# Designing a minibinder against a peptidase S24/S26 domain

The surface covered by the binder was a patch of β-strands and adjoining loops, with hydrophobic side chains flanked by charged ones and a strand edge open to backbone hydrogen bonding. It belonged to a peptidase S24/S26A/S26B/S26C domain-containing protein from Pseudomonadota. All structures and effects on binding described here were inferred by computation, not observed in experiments.

Target sequence: MPFASAVTYFQEHDLDLNRYLQPHPLSTYFLRMEGNALSSAGICSGDILVVDRSRNAAPGCLIIAELNGELLARRLLFKGKHPLLGTDNPQSPPCPLREDDSFAVWGVVTSVIRKLL

Starting 70-residue binder: SPTYNALVMPRKRSSDGDSRIRPVMPPLEPGRRYVAITESGRRIPVTADANGEFEVDVEGNEPVNIEPAD

A model of the two together, with the target as the first chain:
Amino acid sequence: MPFASAVTYFQEHDLDLNRYLQPHPLSTYFLRMEGNALSSAGICSGDILVVDRSRNAAPGCLIIAELNGELLARRLLFKGKHPLLGTDNPQSPPCPLREDDSFAVWGVVTSVIRKLL
Amino acid sequence: SPTYNALVMPRKRSSDGDSRIRPVMPPLEPGRRYVAITESGRRIPVTADANGEFEVDVEGNEPVNIEPAD
């Protein structure tokens, strides 16, 4: 069966950006990216990162890392069981976490919002 | 409606220069009373300062949601 109309189709998969961006609204946060460390991942300075704190991070997720008390955006990677934080920049290899680092996943980045005007 | 977070940012926080993040600040009215609600549900009264900002004593980087107190 085809979609009924563009409005009806979007109401079954509603074009409601709040619901689309925030499937878990009580655990979703908006953070602004400053700097260009993640430009190789397609994230520019000034972008808004939509972050879900209820989601478990998997290898390859973009996360907000809480590292030694600081929040920073990174790609979560693993070598065996050992986590590394990367930027997707081929000139900047992923950085392994040291045993004396305090590290937690603060949240998983699920969307990036960029205004062009 | 989207939930704005309000992180307690250290004034002297050192960060990686190219990977700094900042919360998207809610538009608070100076001098107005609000309630900060932690993820555990604790409700903390706060008053917006002259810059529309507030301070709240939470552990680490725990986020809060903000509502008007009334």

At the start, the binder's Arg20, Arg22 and Val24 paired their backbones with the target's Glu34, Arg32 and Phe30. The binder's Ile21 lay against target Leu31, Ile64 and Leu71, and its Pro63 against target Tyr29, Arg53 and Trp106. Every mutation was made in the binder, and each variant was compared with the running best, initially this design.

1. Changing arginine 20 to asparagine left predicted affinity about the same. Both residues in this loop formed a backbone hydrogen bond with the target's Glu34, and asparagine also rested against it. A backbone bond needs no particular side chain, which may explain the tolerance. The starting design remained the running best.

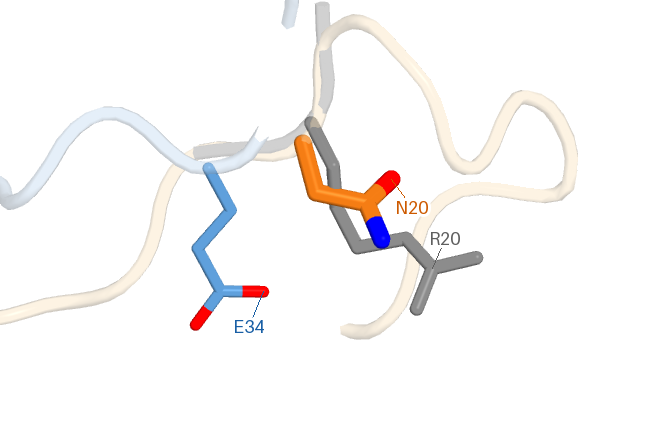
Arginine 20 to asparagine beside target Glu34, with the old side chain gray, the new one orange and target residues blue. Here and below, any dashes link polar atoms that lie close in one sampled model; a bond that most other predictions lack is treated as absent in the text.

2. Proline 2 to leucine, arginine 13 to tyrosine and proline 63 to histidine were together disfavored by the calculation. No reliable binding arrangement emerged. Binder Pro2 had made no steady contact, whereas Arg13 had reached target Gly69 and Glu70, and Pro63 had sat among target Tyr29, Arg53 and Trp106. Histidine may have fitted that site poorly, but its effect was not isolated.

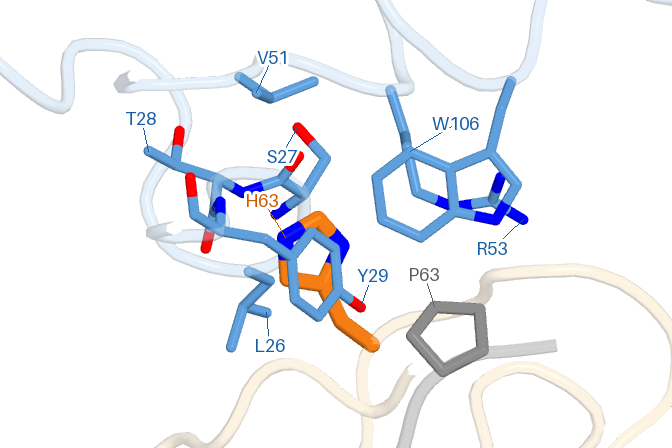
Proline 63 to histidine, overlaid on the earlier pose, near target Tyr29, Arg53 and Trp106.

3. Arginine 13 to glutamine, arginine 20 to lysine and valine 64 to glutamate made little difference to predicted binding. Binder Gln13 lost the hydrogen bond to target Gly69 and only grazed Glu70, while Lys20 kept the backbone bond to target Glu34. Binder position 64 brushed target Tyr29 as before. Neither arginine appeared essential, and the running best stood.

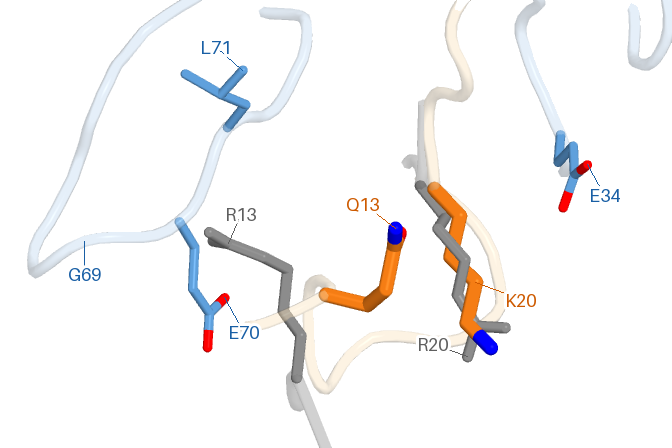
Arginine 20 to lysine and arginine 13 to glutamine, with target Glu34, Gly69, Glu70 and Leu71.

4. Arginine 20 to asparagine, isoleucine 21 to valine and valine 24 to isoleucine were jointly predicted to strengthen binding. In the binder's second strand, Val21 retained target Leu31, Ile64 and Leu71 and added Met33. The longer Ile24 kept target Phe30, Leu31 and Ile48 and also reached Arg32. Since Asn20 alone had been neutral, a better hydrophobic fit was the likely reason, though neither of the other mutations was tested singly. This became the running best.

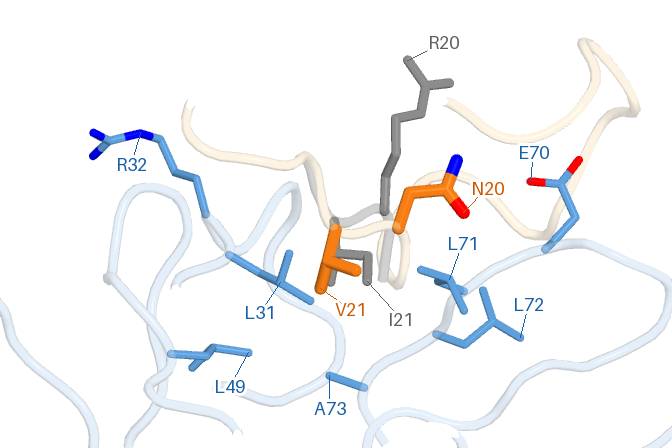
Isoleucine 21 to valine and arginine 20 to asparagine, near target Leu31, Arg32, Leu71 and Ala73.

5. With leucine 7 to glutamate, aspartate 18 to asparagine and arginine 22 to leucine, predicted affinity was much lower. The binder could not be placed with confidence. Its Leu7 had touched target Trp106, Asp18 had bonded through its backbone to target Ala37, and Arg22 had formed a salt bridge with target Glu34. Putting a charge on a hydrophobic surface and removing an ion pair could both have been costly.

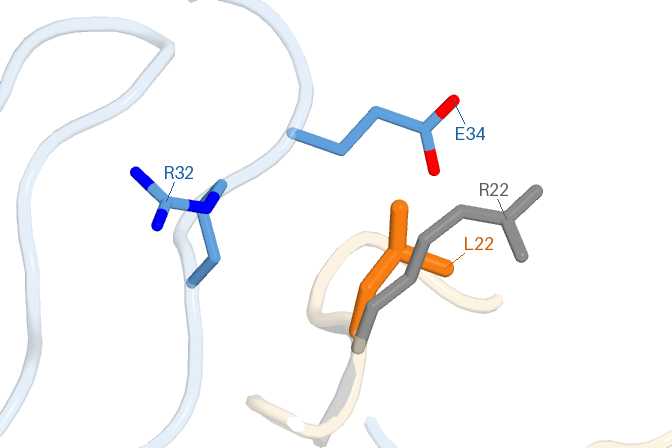
Arginine 22 to leucine, beside target Arg32 and Glu34.

6. Asparagine 5 to phenylalanine was neither favored nor disfavored. In the binder's first strand, Asn5 had hydrogen-bonded to the backbone of target Thr28 and leaned on Tyr29, whereas phenylalanine found no steady partner. Those contacts seemed dispensable in this design, but the mutation was not kept.

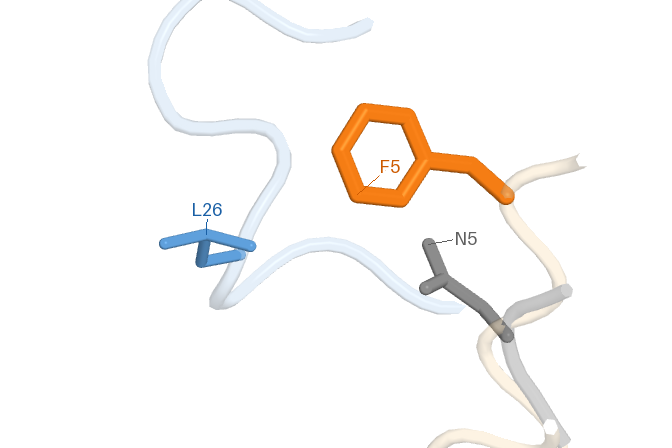
Asparagine 5 to phenylalanine, with the old binder overlaid on the new pose, near target Leu26.

7. The calculation favored aspartate 18 to serine combined with valine 46 to phenylalanine. Binder position 18 left target Ala37 and lay lightly against Glu70 and Leu72. The neighboring Ser19 exchanged its hydrogen bond to target Arg74 for bonds to Glu70 and the Leu71 backbone, and binder Leu7 gained target Leu31. Losing a negative charge may have let the loop settle near Glu70. Position 46 had no steady target contact before or after, although an indirect effect was possible. Both mutations entered the running best.

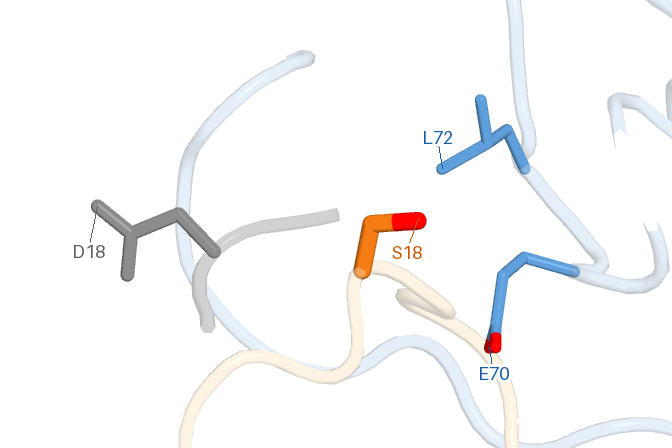
Aspartate 18 to serine, with the old binder overlaid on the new pose, near target Glu70 and Leu72.

8. Asparagine 61 to aspartate was predicted to weaken binding greatly. This binder loop residue had hydrogen-bonded to target Glu66, Gly69 and Trp106 and lain against Leu71, but the variant had no dependable pose. Aspartate has nearly the same shape, yet its side chain cannot donate hydrogen bonds and would probably be repelled by Glu66.

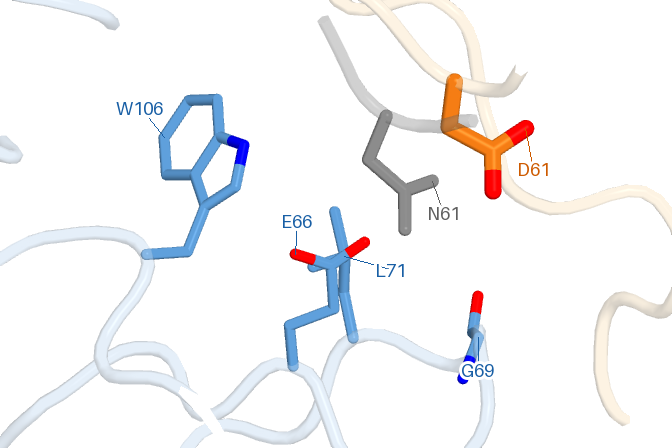
Asparagine 61 to aspartate, overlaid on the earlier pose, among target Glu66, Gly69, Leu71 and Trp106.

9. Leucine 7 to glutamine, serine 18 to threonine and arginine 22 to aspartate together lowered predicted affinity. Binder position 7 gave up target Leu31, Leu71 and Trp106 for Tyr29, while Thr18 leaned on target Glu70. Binder Asp22 preserved the backbone bond to target Arg32 but replaced the salt bridge to Glu34 with a meeting of like charges. Lost hydrophobic contact and new repulsion were both plausible causes.

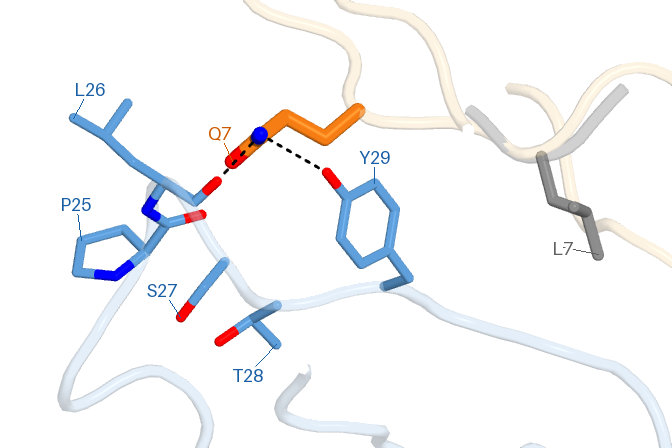
Leucine 7 to glutamine, with the old binder overlaid on the new pose, beside target Pro25 through Tyr29.

10. Isoleucine 24 to leucine with asparagine 61 to lysine was disfavored by the calculation. Binder Leu24 stayed on target Phe30 and Ile48 but lost Leu31 and Arg32. Lys61 kept target Gly69 and Leu71 but, despite its positive charge, made no bond to Glu66. Binder Pro63 also slipped off target Arg53 and Trp106. Shape may have mattered more than simply supplying a hydrophobic group or an opposite charge.

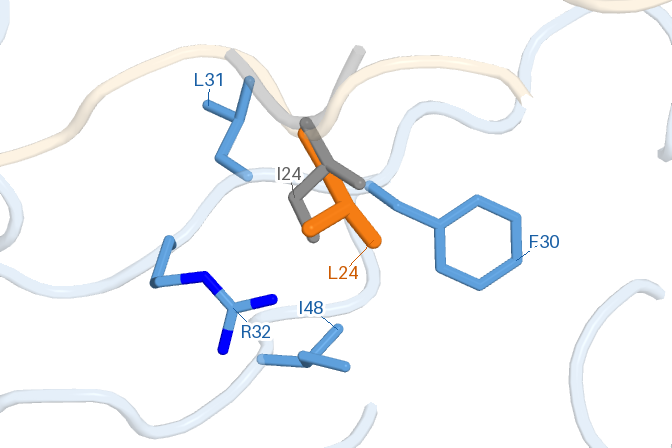
Isoleucine 24 to leucine, with target Phe30, Leu31, Arg32 and Ile48.

11. For glutamate 39 to methionine plus proline 63 to arginine, predicted affinity was far lower. Binder position 39 lost its salt bridge to target Arg53. Arg63, in the binder's fifth strand, kept target Tyr29 and bonded to the Thr28 backbone, but left Arg53 and Trp106. Binder Asn5 lost its contacts too. Removing the acidic partner of target Arg53 while introducing a positive charge nearby probably suited this region badly.

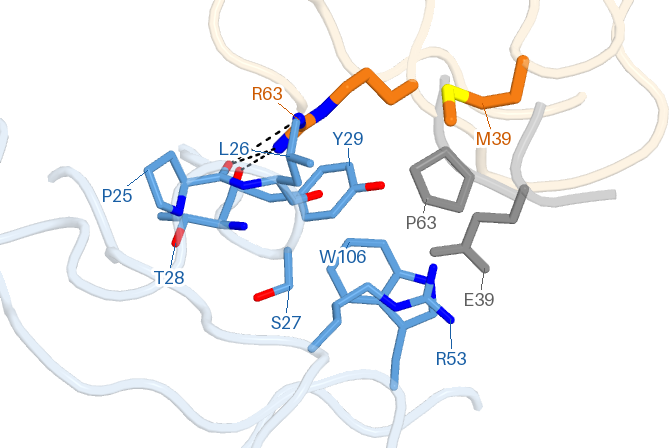
Proline 63 to arginine and glutamate 39 to methionine, near target Thr28, Tyr29, Arg53 and Trp106.

12. Alanine 6 to phenylalanine was predicted to weaken binding. Both residues, in the binder's first strand, only skimmed target Tyr29. The ring added no close packing, and the contacts did not explain the decline.

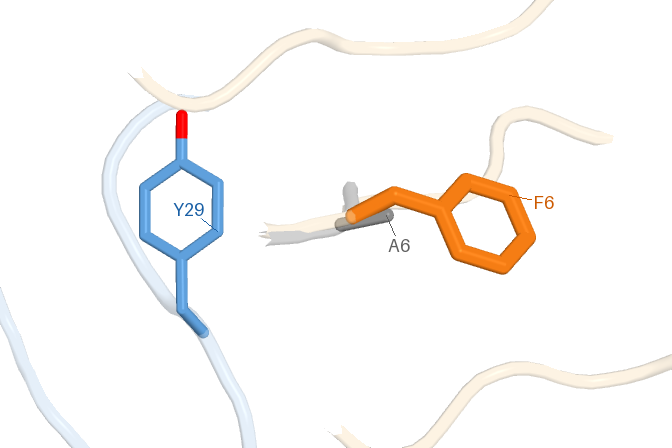
Alanine 6 to phenylalanine, near target Tyr29.

13. Asparagine 20 to isoleucine was strongly disfavored. In the running best, binder Asn20 now nestled against target Met33, Leu72 and Ala73 and hydrogen-bonded to the backbones of Glu34, Leu71 and Ala73. Isoleucine retained only the Glu34 bond, and binder Ser19 lost its bonds to target Glu70 and Leu71. The position had accepted arginine and lysine earlier, but the rearranged loop apparently depended on a small polar side chain.

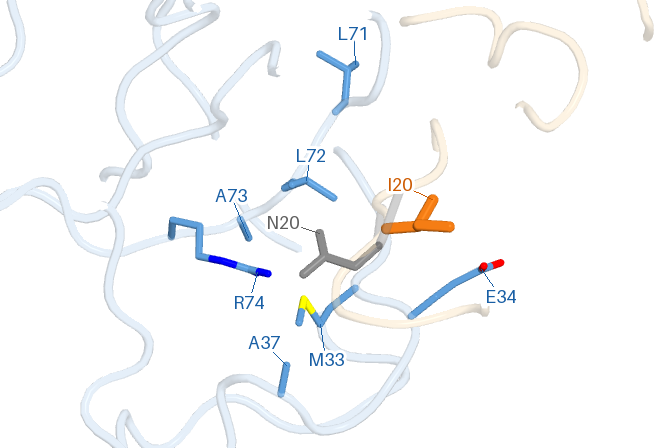
Asparagine 20 to isoleucine, among target Met33, Glu34, Leu71, Leu72 and Ala73.

14. Glutamate 67 to glutamine was predicted to strengthen binding greatly. Neither residue, in the binder's fifth strand, made steady contact with the target. Elsewhere, binder Asn5 gained a hydrogen bond to the backbone of target Leu26 and Ser19 settled against target Leu71, while Asn61 lost its bond to target Trp106. Removing the charge may have acted indirectly, but these shifts did not account for so large a gain. The variant became the running best.

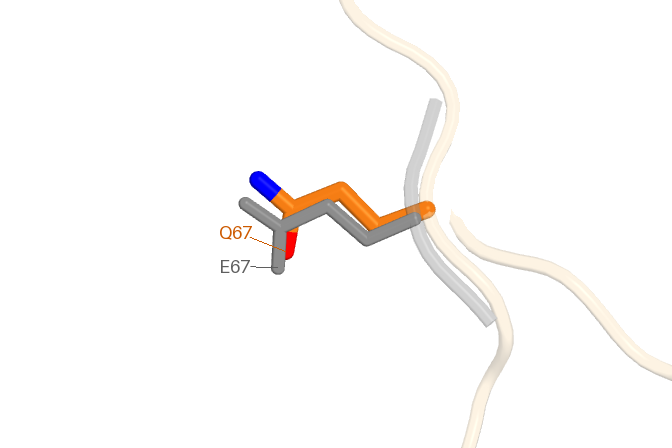
Glutamate 67 to glutamine, with no target residue close enough to be drawn.

15. Leucine 7 to glycine left predicted affinity much lower. Leucine had covered target Leu31, Leu71 and Trp106, whereas glycine merely brushed Thr28 and Tyr29. Binder Asn5 lost its hydrogen bonds, and binder Asp16 came near the like-charged target Glu70. This single mutation suggested that a hydrophobic side chain here anchored the first strand, although glycine's flexibility may also have contributed.

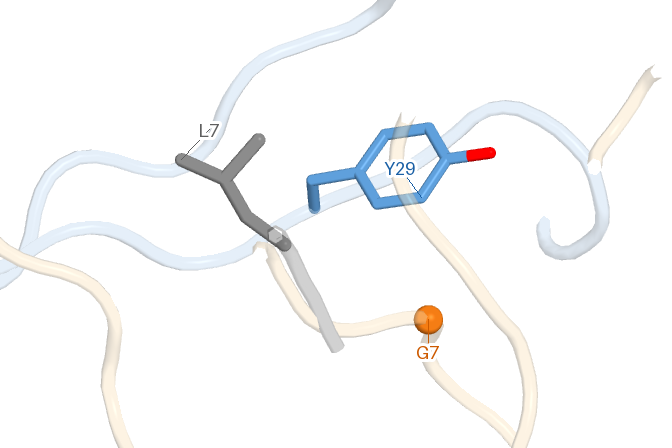
Leucine 7 to glycine, with the old binder overlaid on the new pose, near target Tyr29.

16. The calculation heavily disfavored asparagine 5 to tryptophan, leucine 7 to methionine and methionine 9 to tyrosine together. None of the new residues held a steady target contact. The binder lost the bonds from Asn5 to the backbones of target Pro25, Leu26 and Thr28, along with the hydrophobic contacts of Leu7. The first strand seemed to have disengaged, and no single mutation could be blamed.

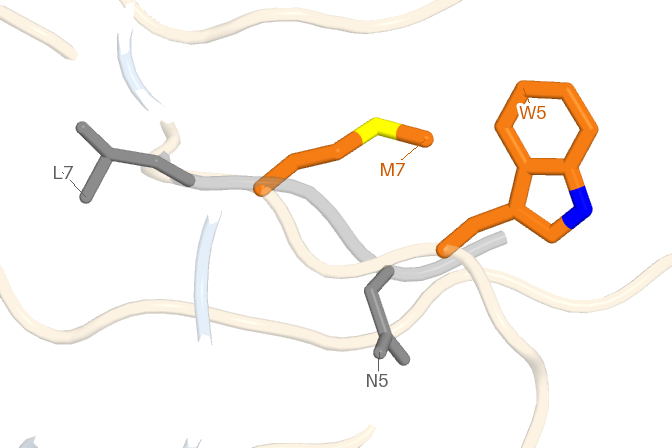
Asparagine 5 to tryptophan and leucine 7 to methionine, with the old binder overlaid on the new pose and no target residue close enough to be drawn.

17. Asparagine 5 to aspartate, arginine 22 to lysine and asparagine 61 to methionine were predicted to weaken binding sharply. Binder Asp5 lost its hold on the target, while Lys22 preserved the salt bridge to target Glu34. Binder Met61 lay on target Leu31, Leu71 and Trp106 but gave up the hydrogen bonds to Glu66 and Gly69. The loss of the amides was the likelier cause, and the added hydrophobic contact apparently did not compensate.

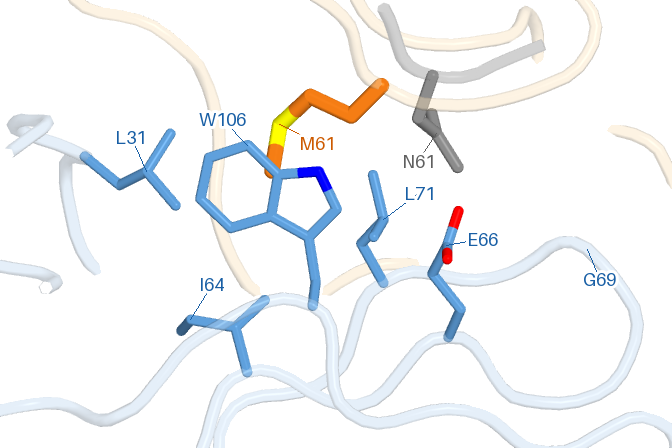
Asparagine 61 to methionine, with target Leu31, Glu66, Gly69, Leu71 and Trp106.

18. Predicted affinity was lower with leucine 7 to valine, proline 63 to glycine and valine 64 to isoleucine. The shorter binder Val7 kept only target Trp106, and Gly63 just grazed target Tyr29 and Arg53. Binder position 64 remained marginal. The smaller residues probably left the hydrophobic surface underfilled, and the running best was retained.

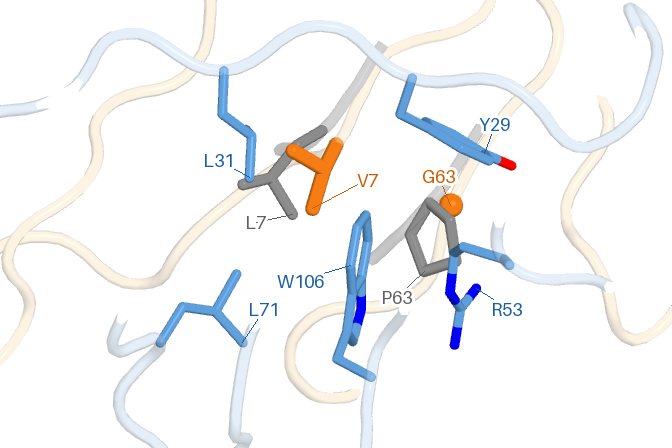
Leucine 7 to valine and proline 63 to glycine, near target Tyr29, Leu31, Arg53, Leu71 and Trp106.

The best design overall was variant 14, with a confidently modelled interface and far higher predicted affinity than the start. It carried Ser18, Asn20, Val21, Ile24, Phe46 and Gln67.

Final sequence: SPTYNALVMPRKRSSDGSSNVRPIMPPLEPGRRYVAITESGRRIPFTADANGEFEVDVEGNEPVNIQPAD

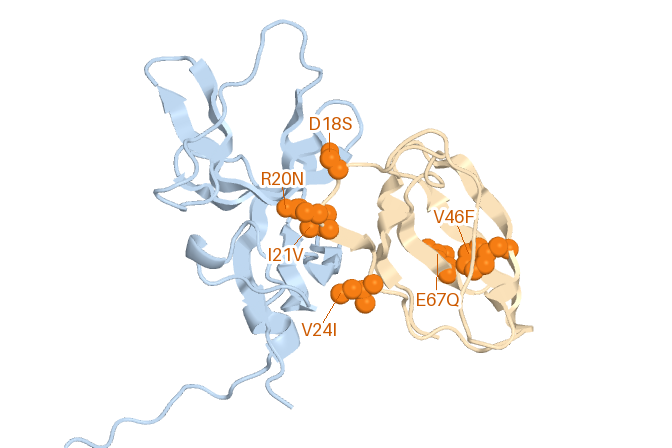
The final complex, with the target pale blue, the binder pale orange and side chains that differ from the start as orange spheres.

Against this target, the predictions favored a binder strand paired with the edge at Arg32 and Glu34, supported by well-fitted nonpolar side chains. Binder Leu7 and Val21 covered the patch around target Leu31 and Leu71, Ile24 lay on target Phe30 and Ile48, and Pro63 met target Tyr29 and Trp106.

Around this core they favored small, neutral polar residues: binder Ser18, Ser19 and Asn20 along target Glu70 to Ala73, and Asn61 at target Glu66 and Gly69. Binder Asn5 bonded to the target backbone near Thr28, though it had been replaceable in an earlier design. Binder Arg22 and Glu39 supplied opposite charges for target Glu34 and Arg53, but were only changed in combinations. Away from the interface, glutamine was preferred to glutamate at binder position 67.

The clearest things to avoid in the binder, according to the calculations, were glycine at 7, aspartate at 61, isoleucine at 20 and, less severely, phenylalanine at 6. Combined mutations also argued against placing like charges near target Glu34 or Arg53, and against giving up Pro63.